The target is quinol monooxygenase YgiN from Actinomycetes.

Target sequence: MIIIYGGITVDPSRIAEVEEAGATFQKASKAEDGCVEYQLSWKVGEPGNLRLLEIWENTDKHQAHKDQPHTKQWTSFIRAAATAPPQFHDVIV

Starting nanobody, numbered sequentially along the chain: QLQLVESGGGLVQAGGSMRLSCAASRNDNPSYMGWHRQAPGKQRELVAKIEYSRTEYADSVKGRFTISRDNTKNTVYLQMNSLKVEDTAVYYCAARYYWFDYDYWGQGTQVTVSS

Predicted complex (target, then binder):
Amino acid sequence: MIIIYGGITVDPSRIAEVEEAGATFQKASKAEDGCVEYQLSWKVGEPGNLRLLEIWENTDKHQAHKDQPHTKQWTSFIRAAATAPPQFHDVIV
Amino acid sequence: QLQLVESGGGLVQAGGSMRLSCAASRNDNPSYMGWHRQAPGKQRELVAKIEYSRTEYADSVKGRFTISRDNTKNTVYLQMNSLKVEDTAVYYCAARYYWFDYDYWGQGTQVTVSS
């Protein structure tokens, strides 16, 4: 089981756009085989700080997620909205 | 801005060994780090990459090169054994953040293998 957590800061003027795209991406990701959890959240008191928690049955399921069209669409979108590179950590259980 | 600093290149005799290092200037944990190389007159090619615990190698270096990563310092290493003249190239460090589709590149380090 692999847990990935962290976040990215986006332009605060794009929060509504990020939330709409994120809801679509989150829903598609939760439907994938081997997805245990997929949650996007805003950090309290820090506008534009988008947090992620994702849990996959194994690293192969996570790799398949990275190859999905909805993930590639999200990656292109969120890079354009980001004001800084993301910070993520992983734990293999 | 993320900067990648390579070290460890130089001249080595065929059959010898060399270790390259690449340190990221920020401790913000790119999801992917790797090595590419470009020989004179050739296109840049992947040599080895590491993402989390997964490694990949070019067929031409399998069994001779080993990539490893010190997660505490965002530093990646390339141990090159049984070097051949055809391994002569400029070796570039690359990194990518999770959710980004753009690679950051180092300036490169020359590796020259003499017969």

All structures here are modelled, so every effect on binding is a prediction rather than a measurement.

## Design 1: Arginine in CDR1

Asp28Arg is expected to leave affinity about the same as in the starting nanobody, which serves as the template. The aspartate only grazes target Pro86 and Gln87, whereas arginine rests against target Pro85 and hydrogen-bonds to its backbone. These added contacts bring no evident benefit, and the mutation is not kept.

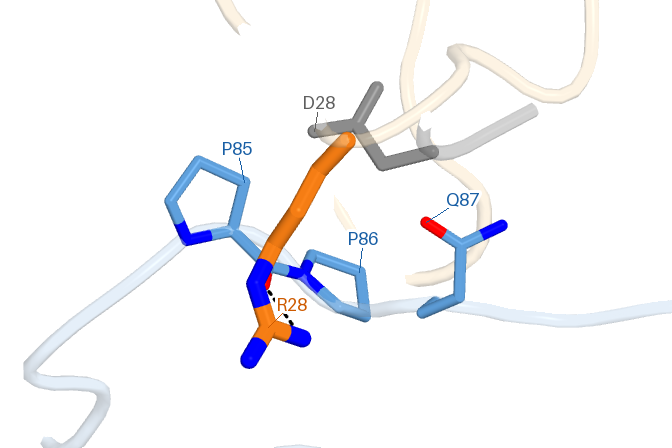
Asp28Arg beside target Pro85, Pro86 and Gln87, with the old side chain in gray, the new one in orange and target residues in blue. These views use one predicted model apiece and draw its polar contacts as dashes; the text follows the consensus of the predictions, so the two can differ.

## Design 2: An acid in CDR3

Tyr102Glu is expected to enhance affinity. Tyrosine lies against target Arg79, while glutamate forms a salt bridge with it, and binder Asp101 gives up its own bridge to that arginine. Position 102 may be the better place from which to meet the positive charge, although CDR2 also shifts, with the Ser53 backbone gaining a hydrogen bond to target Asp90. This design becomes the template.

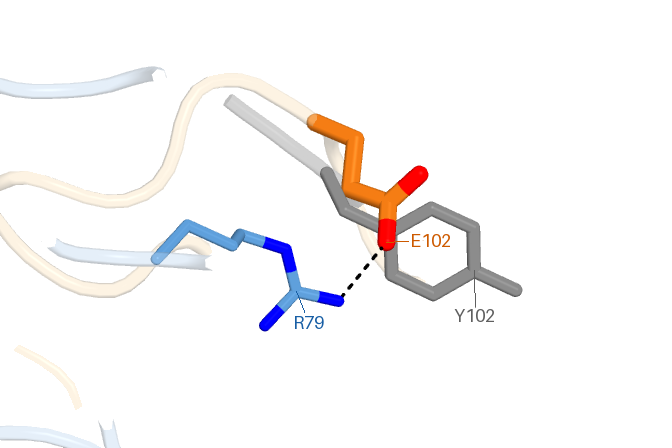
Tyr102Glu next to target Arg79.

## Design 3: A ring at position 53

With Ser53Tyr, predicted affinity is essentially unchanged. This CDR2 serine hydrogen-bonds to target Asp90 through both backbone and side chain. Tyrosine instead contacts target Ile2, Thr59, His62 and Ile92, with hydrogen bonds to His62 and the Thr59 backbone. One set of interactions seems to offset the other, and the template keeps serine.

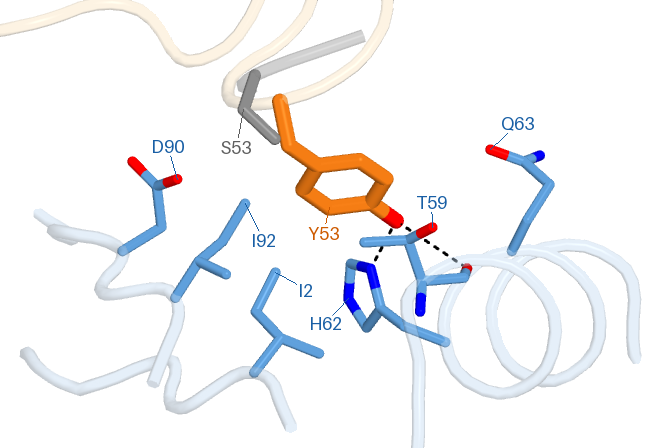
Ser53Tyr among target Ile2, Thr59, His62, Asp90 and Ile92, with the old binder overlaid on the new pose.

## Design 4: Leucine at position 99

Trp99Leu is expected to reduce affinity sharply. The CDR3 tryptophan sits in a hydrophobic pocket formed by target Ile8, Leu40, Leu50, Leu52 and Phe88 on the strands, with Trp74 and Ile78 on a helix. Leucine makes only glancing contacts. Although hydrophobic, it is probably too small to fill this space, so tryptophan stays.

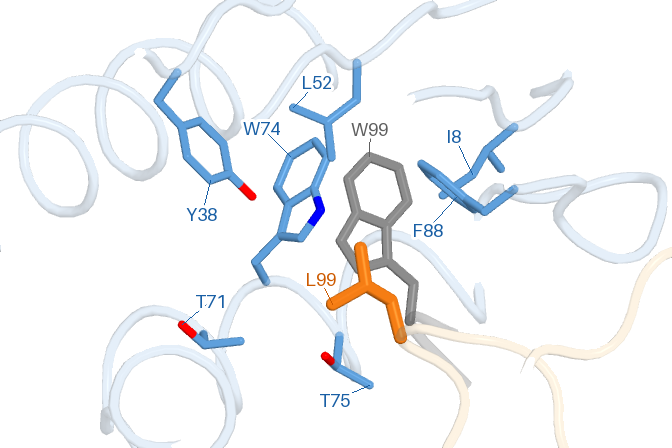
Trp99Leu with target Ile8, Leu52, Trp74, Thr75 and Phe88.

## Design 5: Methionine at position 99

A large reduction in affinity is also expected from Trp99Met. Methionine reaches target Ile8, Phe25, Trp74 and Phe88, but lacks tryptophan's contacts with target Leu40, Leu50, Leu52 and Ile78. Together with the leucine result, this suggests that the pocket needs the breadth and rigid shape of the indole ring. The template is unchanged.

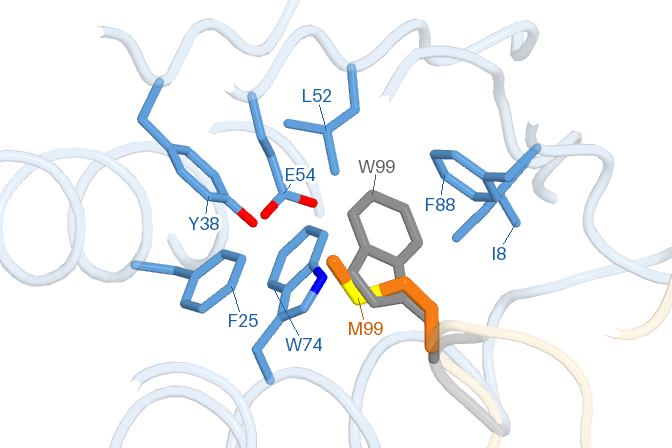
Trp99Met with target Ile8, Phe25, Leu52, Trp74 and Phe88.

## Design 6: Changes in CDR1 and CDR2

Arg26Val+Tyr52His should have little net effect on predicted affinity. In CDR1, valine loses the arginine's contact with target Pro85 and finds no stable partner. In CDR2, tyrosine lies against target Ile4, Phe88, His89 and Asp90, while histidine meets target Ile2, His62 and Asp90, hydrogen-bonding to the last. The mutations could each be neutral or could cancel out, and neither is carried forward.

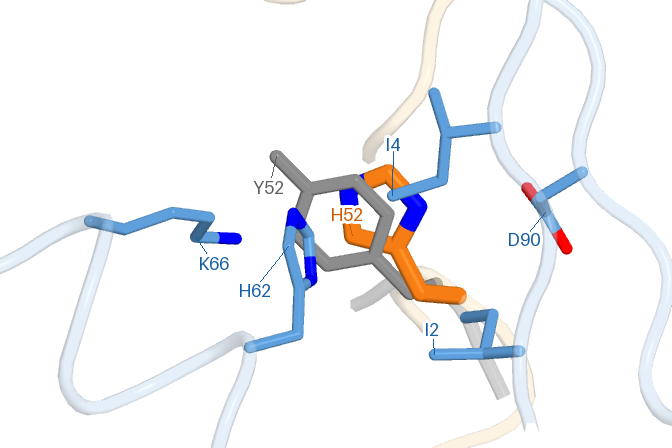
Tyr52His near target Ile2, Ile4, His62 and Asp90, with the old binder overlaid on the new pose.

## Design 7: Phenylalanine at position 52

Tyr52Phe, which removes only a hydroxyl, is expected to enhance affinity. The ring touches the same target residues before and after: Ile4, Phe88, His89 and Asp90. The contacts therefore do not explain the gain, though phenylalanine may avoid the cost of partly burying a hydroxyl that has no hydrogen bond to the target. The template now carries Tyr52Phe+Tyr102Glu.

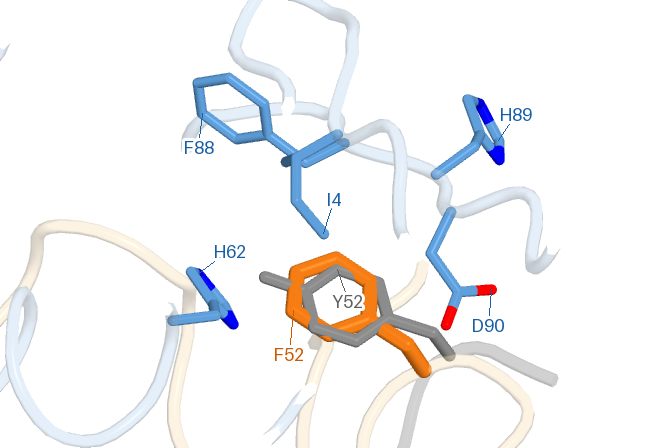
Tyr52Phe with target Ile4, His62, Phe88, His89 and Asp90.

## Design 8: Smaller side chains in CDR3

Tyr97Asn+Trp99Leu is expected to reduce affinity greatly. Asparagine keeps the tyrosine's contact with target Pro86 but loses Pro85. Leucine gives up the pocket packing and is left with a backbone hydrogen bond to target Thr75, while neighboring binder Phe100 loses target Ile8 and Pro85. Trp99Leu alone is very costly on the previous template and may account for much of this result. Neither mutation is kept.

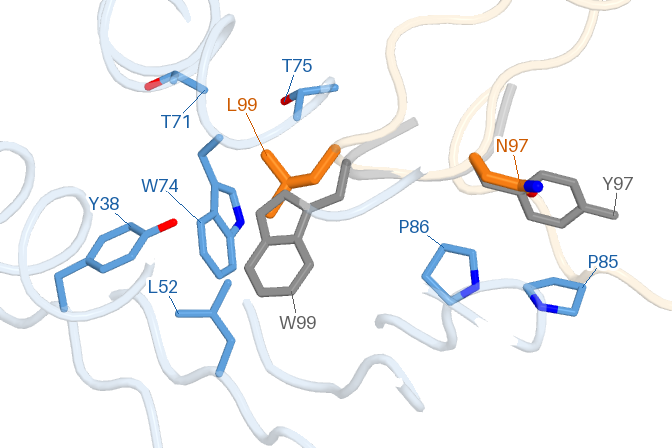
Tyr97Asn+Trp99Leu with target Leu52, Trp74, Thr75, Pro85 and Pro86.

## Design 9: Changes in CDR1 and CDR3

For Asn29Arg+Tyr98Thr, the expectation is a steep reduction in affinity. In the template, Asn29 only brushes target Gln87 and His89. Tyr98 is far more engaged, fitting against target Ile4, Glu54, His62, Lys66 and Phe88 and hydrogen-bonding to Glu54 and His62. The variant cannot be placed reliably on the target, so its contacts are unknown. Losing the tyrosine is the likelier cause, but the pair does not isolate it, and the template stands.

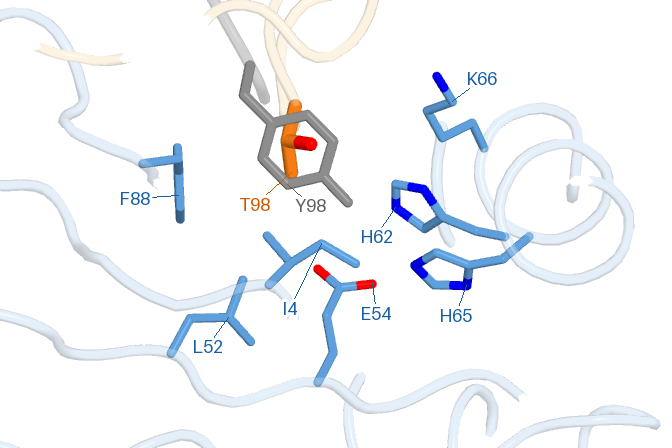
Tyr98Thr with target Ile4, Glu54, His62, Lys66 and Phe88.

## Design 10: Position 28 on the current template

Asp28Arg, now combined with Phe52 and Glu102, again leaves expected affinity about level. A hydrogen bond from the Asp28 backbone to target Gln87 gives way to one from arginine to the backbone of target Pro85. The backbone of binder Asn29 takes over the Gln87 bond, suggesting that CDR1 can rearrange its contacts at little cost. Aspartate stays.

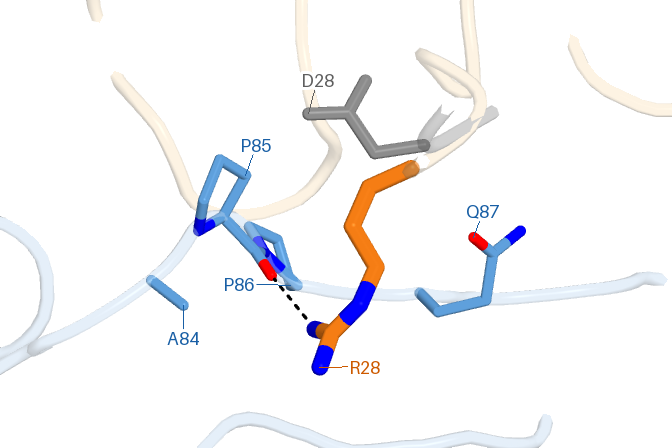
Asp28Arg alongside target Ala84, Pro85, Pro86 and Gln87.

## Design 11: Lysine at position 98

On its own, Tyr98Lys is expected to reduce affinity severely. Lysine could in principle pair with target Glu54, but no trustworthy bound arrangement emerges. A flexible, charged chain probably cannot replace the tyrosine's ring packing and its hydrogen bonds to target Glu54 and His62, and nearby target Lys66 may repel it. The template keeps tyrosine.

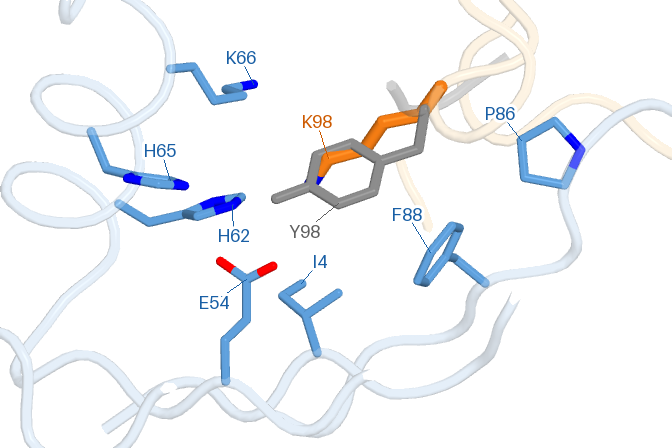
Tyr98Lys overlaid on the template's pose, with target Ile4, Glu54, His62, Lys66 and Phe88.

## Design 12: Phenylalanine at position 97

Tyr97Phe brings no appreciable change in expected affinity. Both rings lie against target Pro85 and Pro86, so the hydroxyl appears dispensable. This fits the general tendency of aromatic faces to pack well against proline rings. The mutation is not adopted.

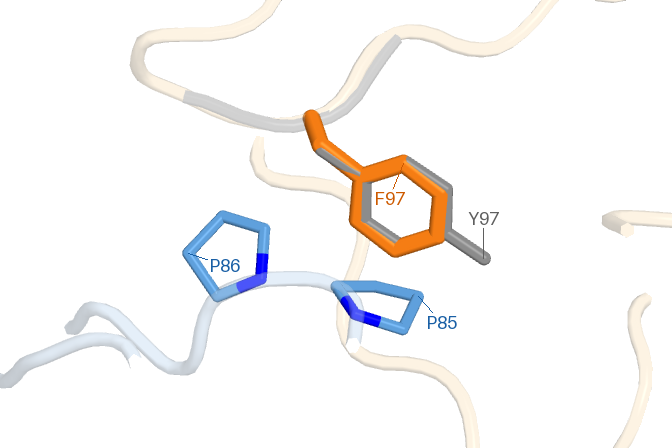
Tyr97Phe beside target Pro85 and Pro86.

## Design 13: Either side of Trp99

Tyr98Phe+Phe100Lys is expected to reduce affinity by a wide margin, and the variant's position on the target is uncertain. The first mutation removes the hydroxyl that can bond to target Glu54 and His62. The second replaces a ring that contacts target Ile8, Arg79, Ala82, Pro85 and Pro86 with a positive charge, which Arg79 may repel. Either or both could be responsible, and both are dropped.

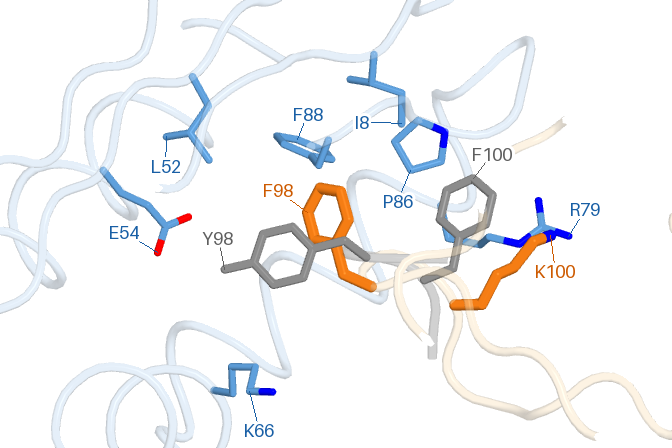
Tyr98Phe+Phe100Lys overlaid on the template's pose, with target Ile8, Glu54, Lys66, Arg79, Pro86 and Phe88.

## Design 14: Changes in CDR2 and CDR3

Reduced affinity is expected for Ser53Asp+Tyr97Asn. Aspartate trades the serine's hydrogen bonds to target Asp90 for one to target Thr59, perhaps because the two acids repel. Asparagine only skims target Pro85 and Pro86, where the tyrosine packs, and binder Phe52 loses target Phe88 and His89. The cost cannot be assigned to either mutation, and the template remains as it is.

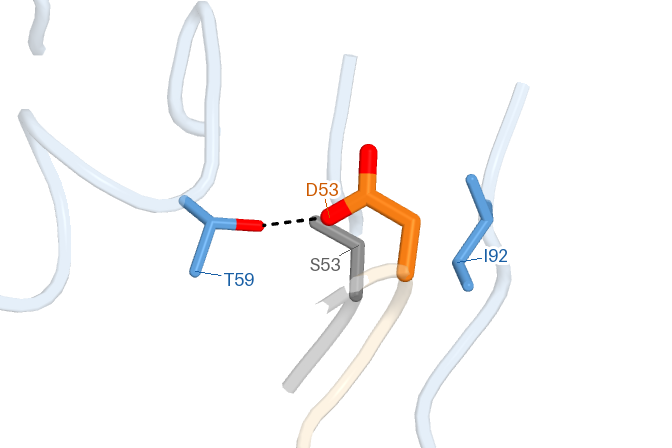
Ser53Asp near target Thr59 and Ile92, with the old binder overlaid on the new pose.

## Design 15: Asparagine at position 54

Arg54Asn is expected to hold affinity roughly steady. This CDR2 arginine touches target Thr59 and Ile92 and forms a salt bridge with target Asp90, but it also lies near the positive charge of target Lys66. Asparagine retains only the Thr59 contact. Relief from repulsion may balance the lost bridge, and the mutation is not kept.

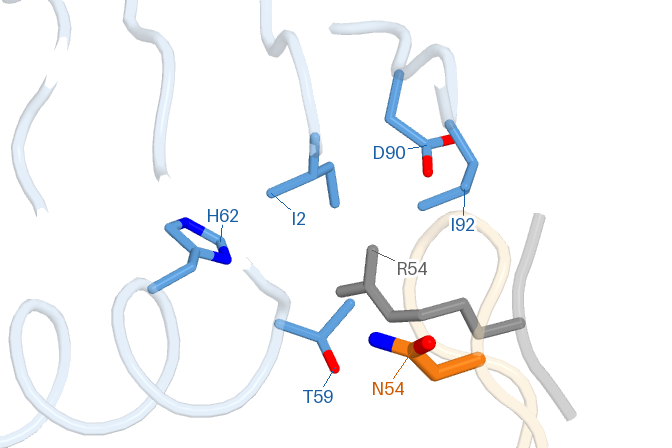
Arg54Asn with target Thr59, His62, Asp90 and Ile92.

## Design 16: Replacing two charged residues

Arg54Ile+Asp101Pro is expected to enhance affinity. Like asparagine, isoleucine keeps the contact with target Thr59 while shedding both the Asp90 bridge and the charge near Lys66. In CDR3, Asp101 hardly reaches target Thr75 and Ser76, whereas proline packs against target Thr75 and Arg79 and may stiffen the loop. The neutral Arg54Asn result suggests that removing arginine is not enough, but neither new residue is tested alone. Both are carried forward.

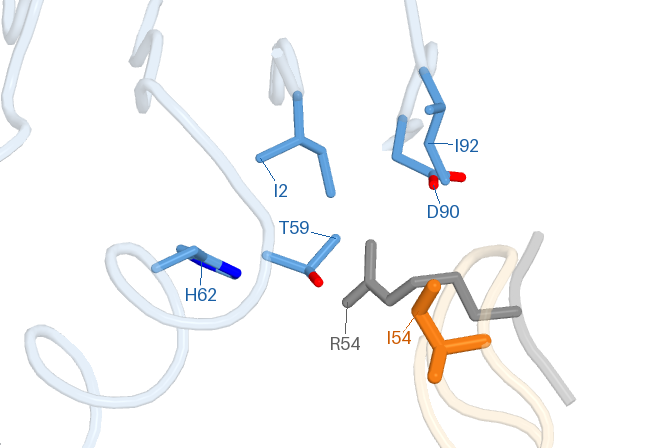
Arg54Ile with target Thr59, His62, Asp90 and Ile92.

## What the predictions favor

The best design is design 16, which carries Tyr52Phe+Arg54Ile+Asp101Pro+Tyr102Glu. Together, these mutations are expected to enhance affinity greatly over the starting nanobody.

Final sequence: QLQLVESGGGLVQAGGSMRLSCAASRNDNPSYMGWHRQAPGKQRELVAKIEFSITEYADSVKGRFTISRDNTKNTVYLQMNSLKVEDTAVYYCAARYYWFPEDYWGQGTQVTVSS

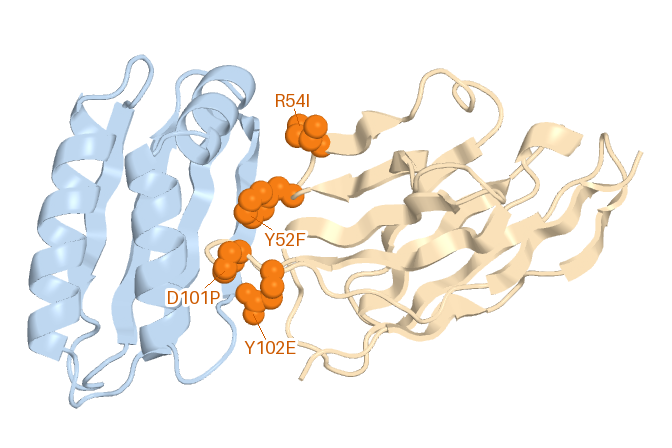
The final complex, with the target in pale blue, the binder in pale orange and the side chains that differ from the start as orange spheres.

Above all, the predictions favor an aromatic core in CDR3. Trp99 fills the target's hydrophobic pocket, and Tyr98 combines ring packing with hydrogen bonds to target Glu54 and His62. Every design that replaces either has much lower predicted affinity. Beside them, position 97 accepts tyrosine or phenylalanine against target Pro85 and Pro86. Phe100 covers the same prolines and looks worth keeping, although it is changed only as part of a pair.

Around that core, the predictions favor glutamate at 102 to pair with target Arg79, and phenylalanine at 52 against target Ile4 and Phe88. Nonpolar Ile54 and Pro101 are favored together. Position 53 accepts serine or tyrosine, each with its own hydrogen bonds, while none of the designs with CDR1 mutations offers a gain.

The clearest things to avoid are smaller, nonaromatic side chains at 99 and lysine at 98. On the weaker evidence of paired mutations, the predictions also argue for caution with threonine or phenylalanine at 98, asparagine at 97, and charges that face like charges on the target, as with lysine at 100 or aspartate at 53.